# Designing a minibinder for a Limosilactobacillus sugar O-acetyltransferase

Target, a sugar O-acetyltransferase from Limosilactobacillus (possibly one domain of it): MKTEKEKMLAGEVFNVYDPELVKERQYARQLVERFNALGEMNPTASNTVIRQLFGHVGEKCEVHPQFKCDYGYNIYVDDDFFANYDCVMLDVSPIRLGKHCLLGPRVQIYTVNHPLDPQLRCNGAYGQSKDVTIGDDAWIGSDSIIAGNSAKVIKKLYCLKYS

Starting design, a 72-residue minibinder with three helices: GKFERLSNEELKNLLREFVEIVSKRLLTKEERAKAREVIKVLERRGPAATDSELTNYVIFLVNERAEKAKRQ

Predicted structure:
């Protein structure tokens, strides 16, 4: 029998309140809170926390607080990763970003969605997730939302006005 | 880097120059790397130095120009 974590990682419908998953999100929350409390004044300590939180970090990683994620260990960033402030990564399934990626402020990357089955969707206790993969050299503008499934960028408005 | 020596206004002016360039053509790989470094230097100096709207606009133009070039 598959565990709820195995279902989650396989992209199957899973129970978000499973004790193992709750414990893993609580651990990730502790690291996220520590990272955000360090703020901009402790960049070496902040970087150390990010490297503990993410599943993989290449060379020259820079993430600016505030940051939020679900598990952390499903986030894989390659060399020279930059994320501006207030980014969110809901990494119920893997989020992979290639080399030299630059995220603007308030970029949101979601692997989790509501279940496709309407009865399960109405309950709210069930999730279903798909991986997000973003290649090298991607610049993702502020307020962009990226959802799972074939890594399609759901383009939203950017800061458009400099007059 | 050489950008760490520049004032906040000099760095912002470099970003405005990149806006001028990317409004007309793709940035070269070297130009993208320089713009990326200028953005990172401003962000390291904190909120008083950064101009989020200018930075976001540069990011938007670079992406828009790159997408347009792929369609051609």
């Amino acid at each position: 029998m598959k565990t709820e974590k195995e279902k989650m990682l396989a992209g199957e419908v899973f129970n978000v309140y499973d004790p193992e998953l709750v414990k893993e999100r609580q651990y990730a929350r502790q690291l996220v809170e520590r990272f955000n409390a360090l703020g901009e004044m402790n960049p070496t300590a902040s970087n150390t926390v990010i490297r503990q939180l993410f599943g993989h970090v290449g060379e020259k990683c820079e993430v600016h607080p505030q940051f939020k994620c679900d598990y952390g260990y499903n986030i894989y960033v390659d060399d020279d990763f930059f994320a501006n402030y207030d980014c969110v990564m809901l990494d119920v399934s893997p989020i992979r970003l290639g080399k030299h990626c630059l995220l603007g402020p308030r970029v949101q990357i979601y692997t989790v969605n509501h279940p496709l089955d309407p009865q399960l969707r109405c309950n709210g206790a069930y999730g279903q997730s798909k991986d997000v993969t973003i290649g090298d050299d991607a610049w993702i503008g502020s307020d962009s939302i990226i959802a799972g499934n074939s890594a399609k960028v759901i383009k939203k408005l950017y800061c458009l006005k400099y007059s | 880097g050489k950008f760490e020596r520049l004032s906040n206004e000099e760095l912002k002016n470099l970003l405005r120059e990149f806006v001028e360039i990317v409004s007309k053509r793709l940035l070269t790989k070297e130009e993208r790397a320089k713009a990326r470094e200028v953005i990172k230097v401003l962000e390291r100096r904190g909120p008083a130095a950064t101009d989020s709207e200018l930075t976001n606009y540069v990011i938007f133009l670079v992406n828009e120009r790159a997408e347009k070039a792929k369609r051609q």

The site on the target is made mostly of loops, including the stretches from Leu102 to Arg106 and from Asp137 to Asp143. Strand residues such as Glu62 and Phe82 and helix residues such as Tyr158 complete it.

All structures and effects on binding described here are inferred by computation, not observed in experiments. Each variant adds one binder mutation to the running best and is compared with it. The running best begins as the starting design, which cannot be placed on the target with confidence.

## Helices 2 and 3

What happens when Val62, in helix 3, is mutated to Lys?

Prediction: Affinity is lower. A small hydrophobic side chain becomes long and positively charged, but neither design has a reliable pose, so no contact explains the loss.

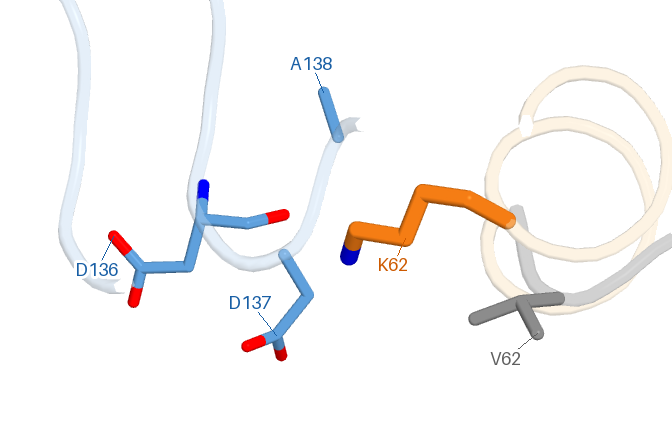
Val62 to Lys near target Asp136, Asp137 and Ala138, with the old binder overlaid on the new pose; the old side chain is gray, the new one orange and target residues blue. Here and below, any dashes link polar atoms that lie close in one sampled model; only those that persist from model to model count as bonds in the text.

What does Glu53 to Ser, also in helix 3, do?

Prediction: The variant has lower predicted affinity. Ser removes a negative charge and favors helices less than Glu does, which might matter, but the binder's placement stays uncertain.

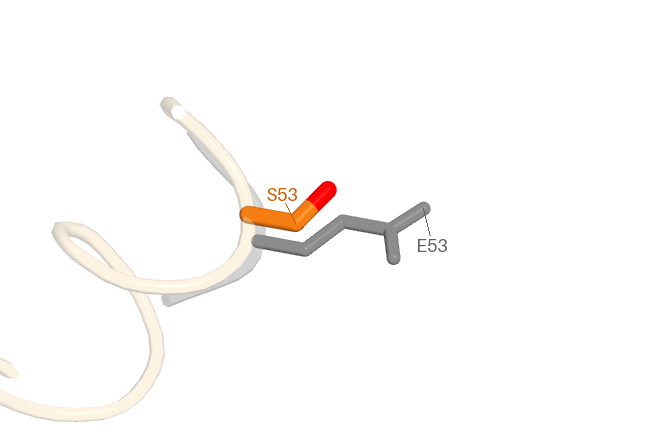
Glu53 to Ser, with the old binder overlaid on the new pose and no target residue near enough to draw.

And if the charge is reversed, with Glu53 to Lys?

Prediction: Again, predicted affinity is lower. Lys suits a helix well, so the loss of the acid is the simpler explanation for both results. Without a dependable pose, this remains a guess.

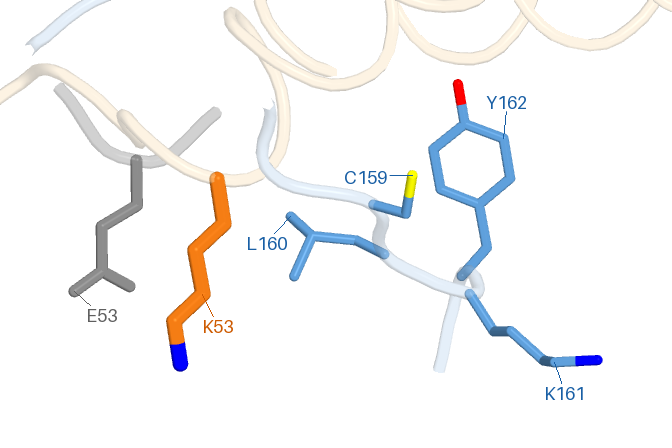
Glu53 to Lys, with target residues Cys159 to Tyr162.

How does Asn56 to Thr fare, one turn further along?

Prediction: Affinity comes out lower. Thr is still polar, but it is shorter and branches close to the backbone, which helices tend to disfavor. Neither design offers trustworthy contacts to check this against.

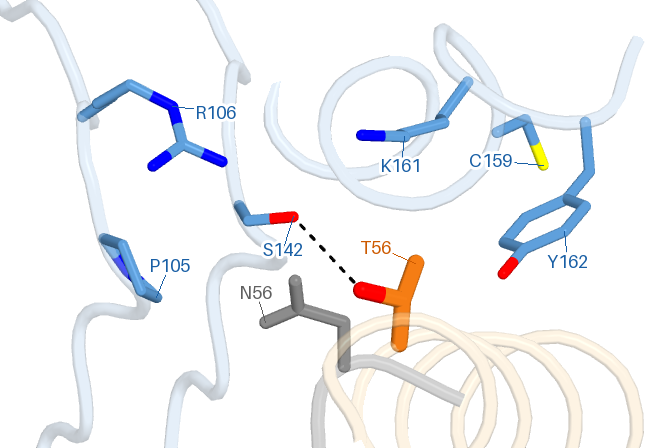
Asn56 to Thr, with target Pro105, Arg106, Ser142 and Lys161 among the residues drawn.

What is the effect of Arg36 to Ala in helix 2?

Prediction: Affinity is about the same, and Arg36 stays. With the pose unresolved both before and after, this says little about what the arginine could do in a well-seated binder.

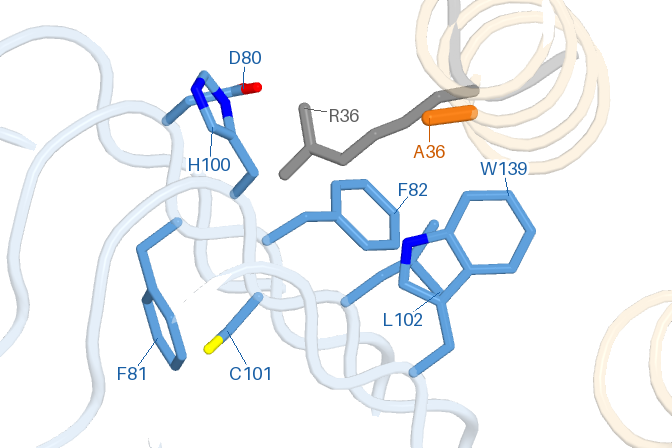
Arg36 to Ala, with target Asp80, Phe82, His100, Leu102 and Trp139 among the residues drawn.

What about Glu43 to Tyr, in the same helix?

Prediction: Affinity is far higher, and this variant becomes the running best. The binder now has a confident pose, in which Tyr43 rests against target Phe82, Asn84, Leu102, Gly104 and Pro105. This largely nonpolar patch probably welcomes a broad aromatic ring, whereas a glutamate would be costly to strip of water there.

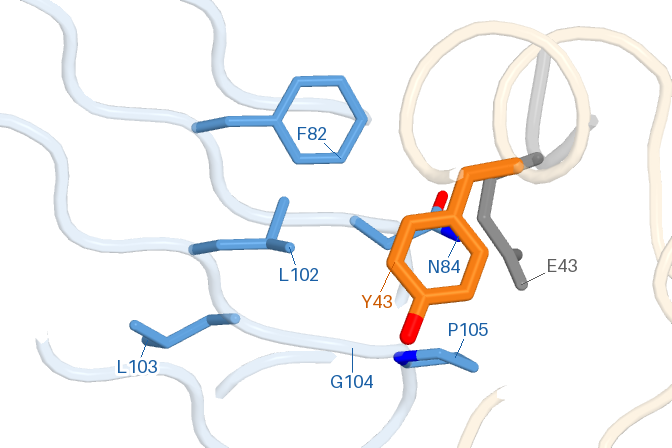
Glu43 to Tyr beside target Phe82, Asn84 and Leu102 to Pro105, with the old binder overlaid on the new pose.

## Helix 3 and its surroundings

With Tyr43 in place, what does Val62 to Lys do?

Prediction: This variant's predicted affinity is far lower. Val62 lies against target Trp139, and with Lys the binder no longer settles into a clear pose. In this background, the charged side chain apparently cannot replace that hydrophobic contact.

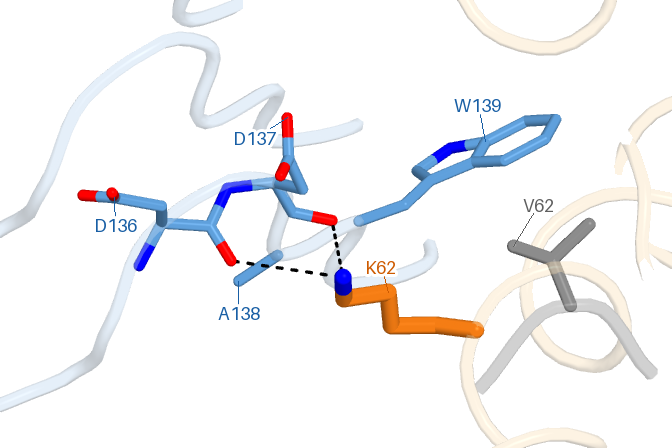
Val62 to Lys, with target residues Asp136 to Trp139.

How does the binder respond to Tyr57 to Leu?

Prediction: Affinity hardly changes, so Tyr57 is retained. Tyr57 packs against target Tyr162 and hydrogen-bonds to its backbone, while Leu makes no lasting contact. Those interactions seem to contribute little.

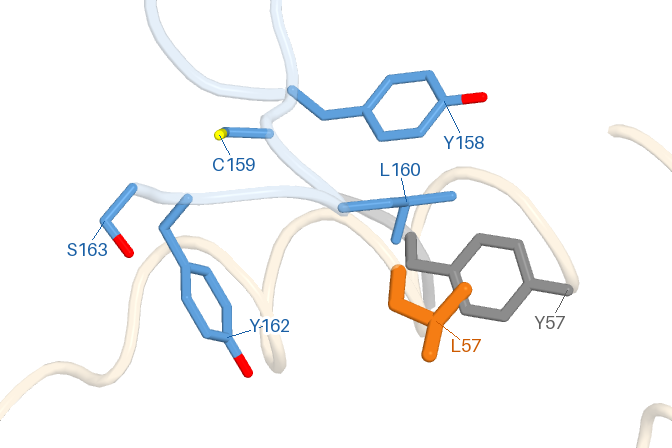
Tyr57 to Leu, with target Tyr158, Leu160 and Tyr162 among the residues drawn.

What follows from Ser52 to Glu?

Prediction: Affinity is higher, making this the new running best. Ser52 has no steady partner, but the longer, negative Glu forms a salt bridge with target Arg106. That pairing seems to outweigh the nearby like charge of target Asp143. Elsewhere, binder Arg44 comes to lie against target Glu62, and binder Ile59 loses contact with target Ile140.

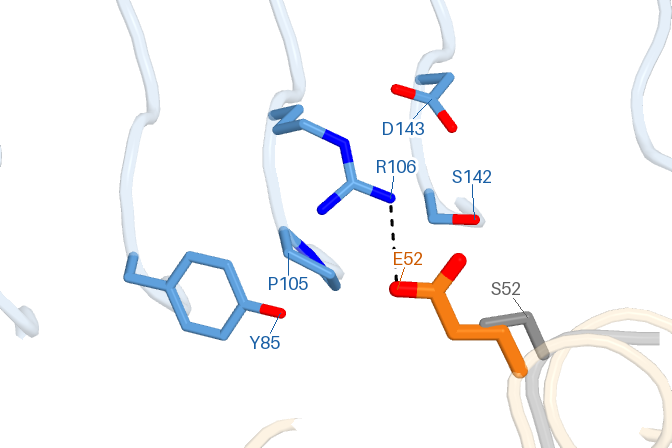
Ser52 to Glu, with target Tyr85, Pro105, Arg106, Ser142 and Asp143.

What if Leu54 is mutated to Val?

Prediction: The result is lower predicted affinity. Leu54 makes no consistent target contact, whereas Val grazes target Leu160, and binder Ile59 regains target Ile140. These added contacts do not explain a loss. The smaller, branched Val may support the binder's helix or core less well.

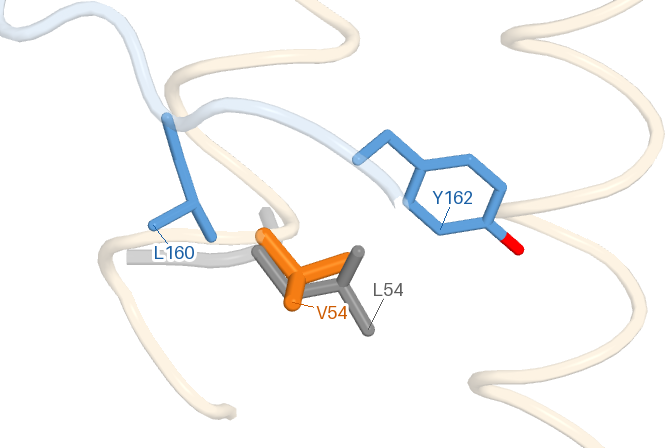
Leu54 to Val, with target Leu160 and Tyr162.

## Helices 1 and 3

Does Arg16 to Glu, in helix 1, make a difference?

Prediction: Affinity stays roughly level, and the mutation is not kept. Neither side chain engages the target steadily, which may be why reversing the charge matters so little.

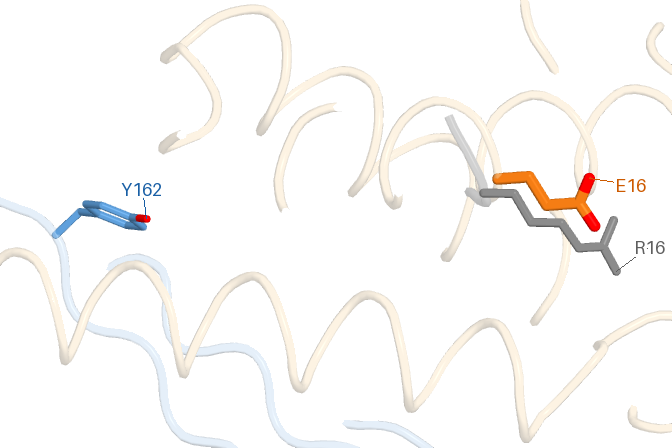
Arg16 to Glu, with target Tyr162.

With both Tyr43 and Glu52 present, what does Val62 to Lys do?

Prediction: Here affinity is higher, and the variant takes over as the running best. Like Val, Lys62 packs against target Trp139, and it adds a hydrogen bond to the backbone of target Asp137. Binder Arg36 gains a salt bridge with Asp137 and a hydrogen bond to target His100, while giving up bonds to the backbones of target Asp80 and His100. Binder Arg32 loses its bond to the Asp137 backbone.

The same mutation lowers predicted affinity in both earlier backgrounds, and the later of them differs from this one only at position 52. Perhaps Glu52 steadies helix 3 enough for Lys to use both its carbon chain and its charged tip.

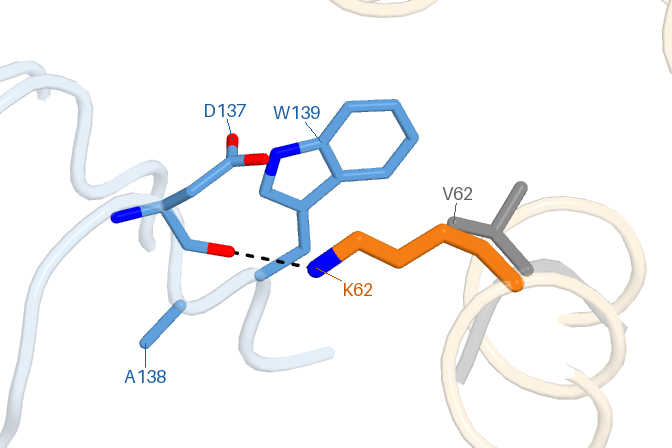
Val62 to Lys, with target Asp137, Ala138 and Trp139.

What does Arg71 to Lys do at the end of helix 3?

Prediction: Affinity is essentially unchanged, and Arg71 remains. The charge is conserved, and neither residue holds a target contact. Binder Phe60 packs more fully against target Tyr158, with no evident benefit.

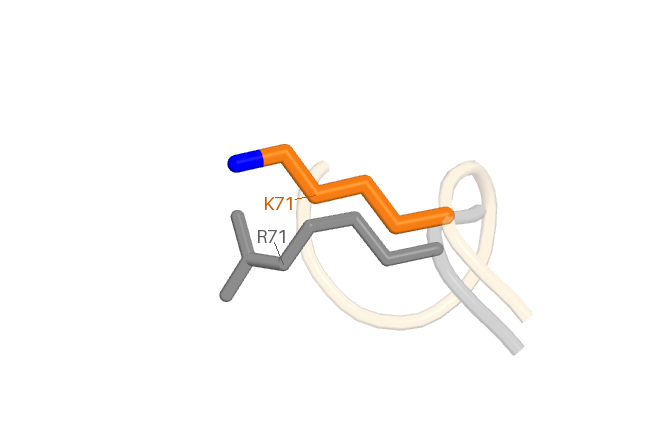
Arg71 to Lys, with no target residue near enough to draw.

What happens with Phe60 to Arg?

Prediction: Affinity is much lower. Phe60 only brushes target Tyr158, yet with Arg the pose becomes uncertain. So light a contact hardly accounts for this, and the ring may instead help hold the binder's own helices together.

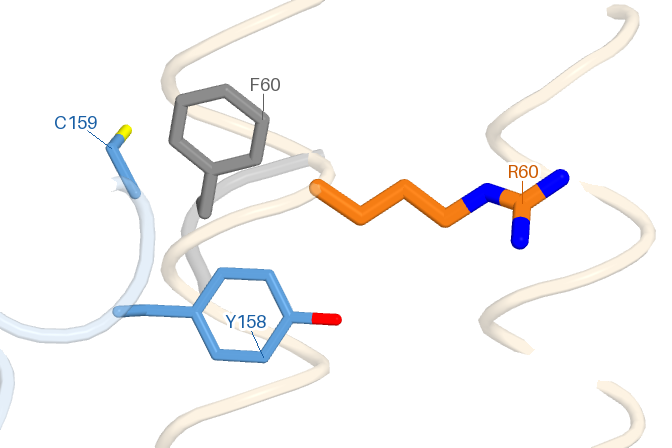
Phe60 to Arg near target Tyr158 and Cys159, with the variant overlaid on the earlier design's pose.

How about Asn13 to Ser in helix 1?

Prediction: The variant shows far lower predicted affinity. Neither residue has a stable contact with the target, but the binder shifts position. The contacts leave this unexplained, though an indirect effect on the binder's shape is possible.

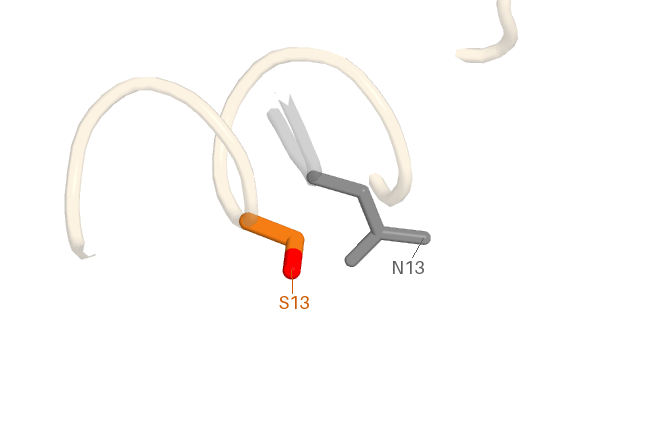
Asn13 to Ser, with no target residue near enough to draw.

What comes of Arg65 to Gln in helix 3?

Prediction: Affinity is far lower here too. Arg65 has no regular target partner, yet the Gln variant cannot be placed reliably. The positive charge might act within the binder or at longer range, but no interface contact shows this.

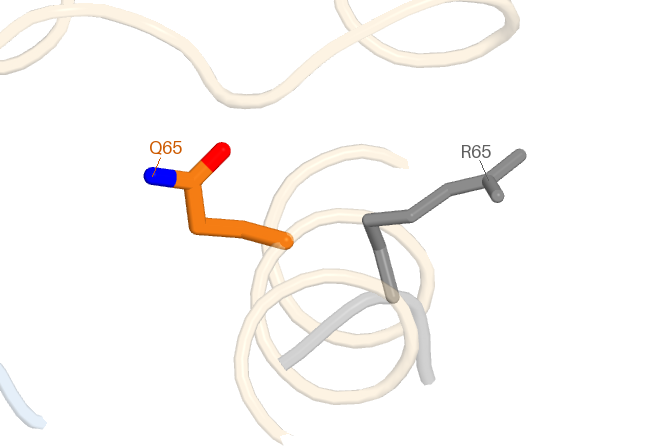
Arg65 to Gln, with no target residue near enough to draw.

## Around the target's Trp139 and Phe82

What does Leu27 to Arg do in the loop before helix 2?

Prediction: Affinity ends up much lower. Leu27 lightly touches target Trp139, and Arg leaves the binder without a well-defined pose. A charge may disturb nonpolar packing at this edge of the interface, or the loop itself.

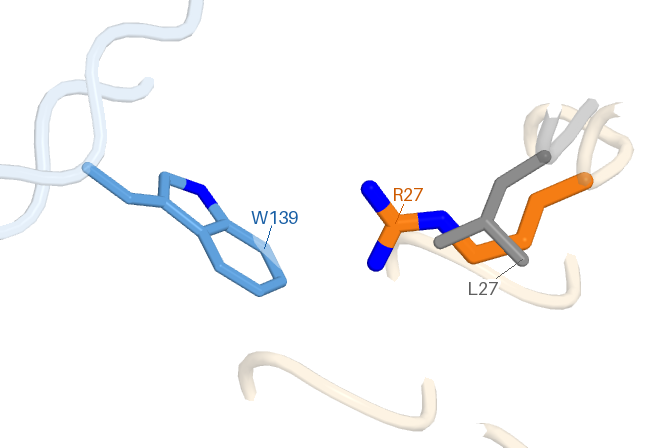
Leu27 to Arg, with target Trp139.

What is the outcome of Tyr43 to Arg?

Prediction: Far lower affinity is expected. The ring's packing against target Phe82, Asn84, Leu102, Gly104 and Pro105 is gone, along with any confident pose. Glu and Arg both do much worse than Tyr, suggesting that this patch prefers an uncharged ring to a charge of either sign.

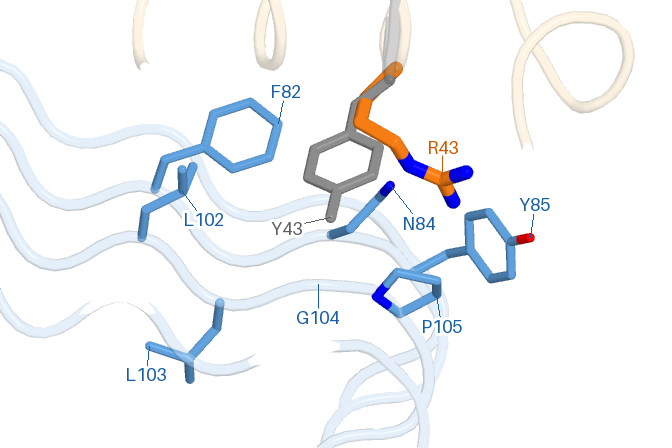
Tyr43 to Arg near target Phe82, Asn84, Leu102 and Pro105, with the variant overlaid on the earlier design's pose.

And Ile59 to Gly, in helix 3?

Prediction: Affinity is far lower. Ile59 covers target Trp139, Ile140 and Gly141, while Gly keeps none of these contacts. The binder shifts, and its Arg32, Ala35 and Arg36 all come away from Trp139. New contacts, from binder Arg36 to target Leu102 and a hydrogen bond from binder Tyr43 to Trp139, do not compensate. Gly probably both leaves a gap and loosens the helix.

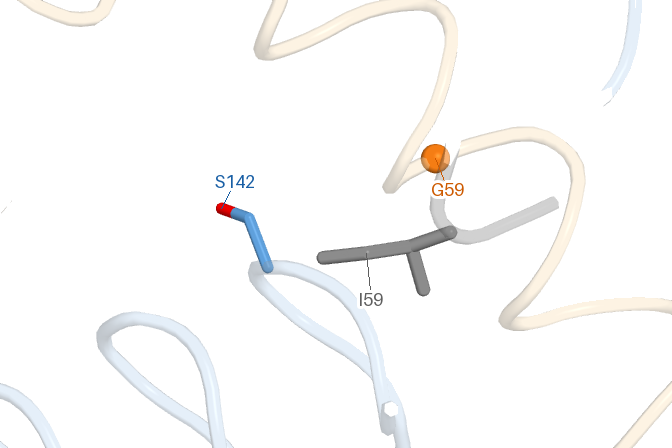
Ile59 to Gly near target Ser142, with the old binder overlaid on the new pose.

## What the target asks of a binder

The best design overall carries Glu43 to Tyr, Ser52 to Glu and Val62 to Lys. It has a confident modelled interface and far higher predicted affinity than the starting design.

Final sequence: GKFERLSNEELKNLLREFVEIVSKRLLTKEERAKAREVIKVLYRRGPAATDEELTNYVIFLKNERAEKAKRQ

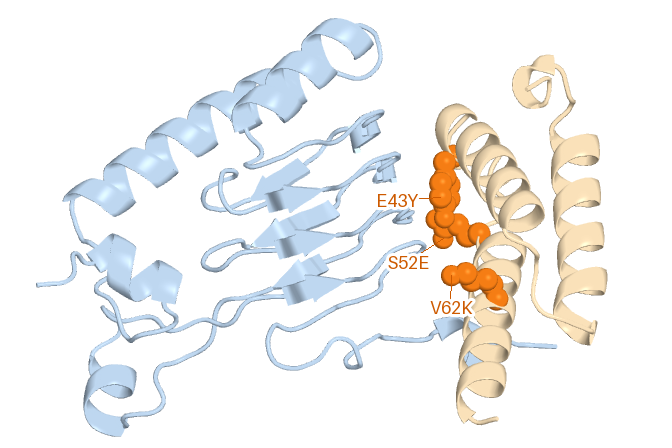
The final complex, with the target pale blue, the binder pale orange and the side chains that differ from the start as orange spheres.

The predictions favor two nonpolar anchors. One is an aromatic ring at binder position 43, over target Phe82, Leu102 and Pro105. The other is a bulky hydrophobic residue at position 59, against target Trp139, which binder Arg32, Ala35, Arg36, Ile39 and Lys62 also surround.

Around these anchors, they favor an acid at position 52 facing target Arg106 and, once that is present, Lys at 62 reaching the target's Asp137 backbone. The model also pairs binder Arg32, Arg36, Lys40 and Arg44 with the target's acidic Asp137, Asp80 and Glu62. Binder Asn56 hydrogen-bonds to target Ser142, and binder Asn63 to the Trp139 backbone. The individual worth of these further contacts is not established in the final pose.

The predictions argue against a charge at position 43, Gly at 59, and Arg at 27 or 60. They also favor keeping binder Asn13, Leu54 and Arg65, since replacing a residue with no steady target contact can still cost predicted affinity.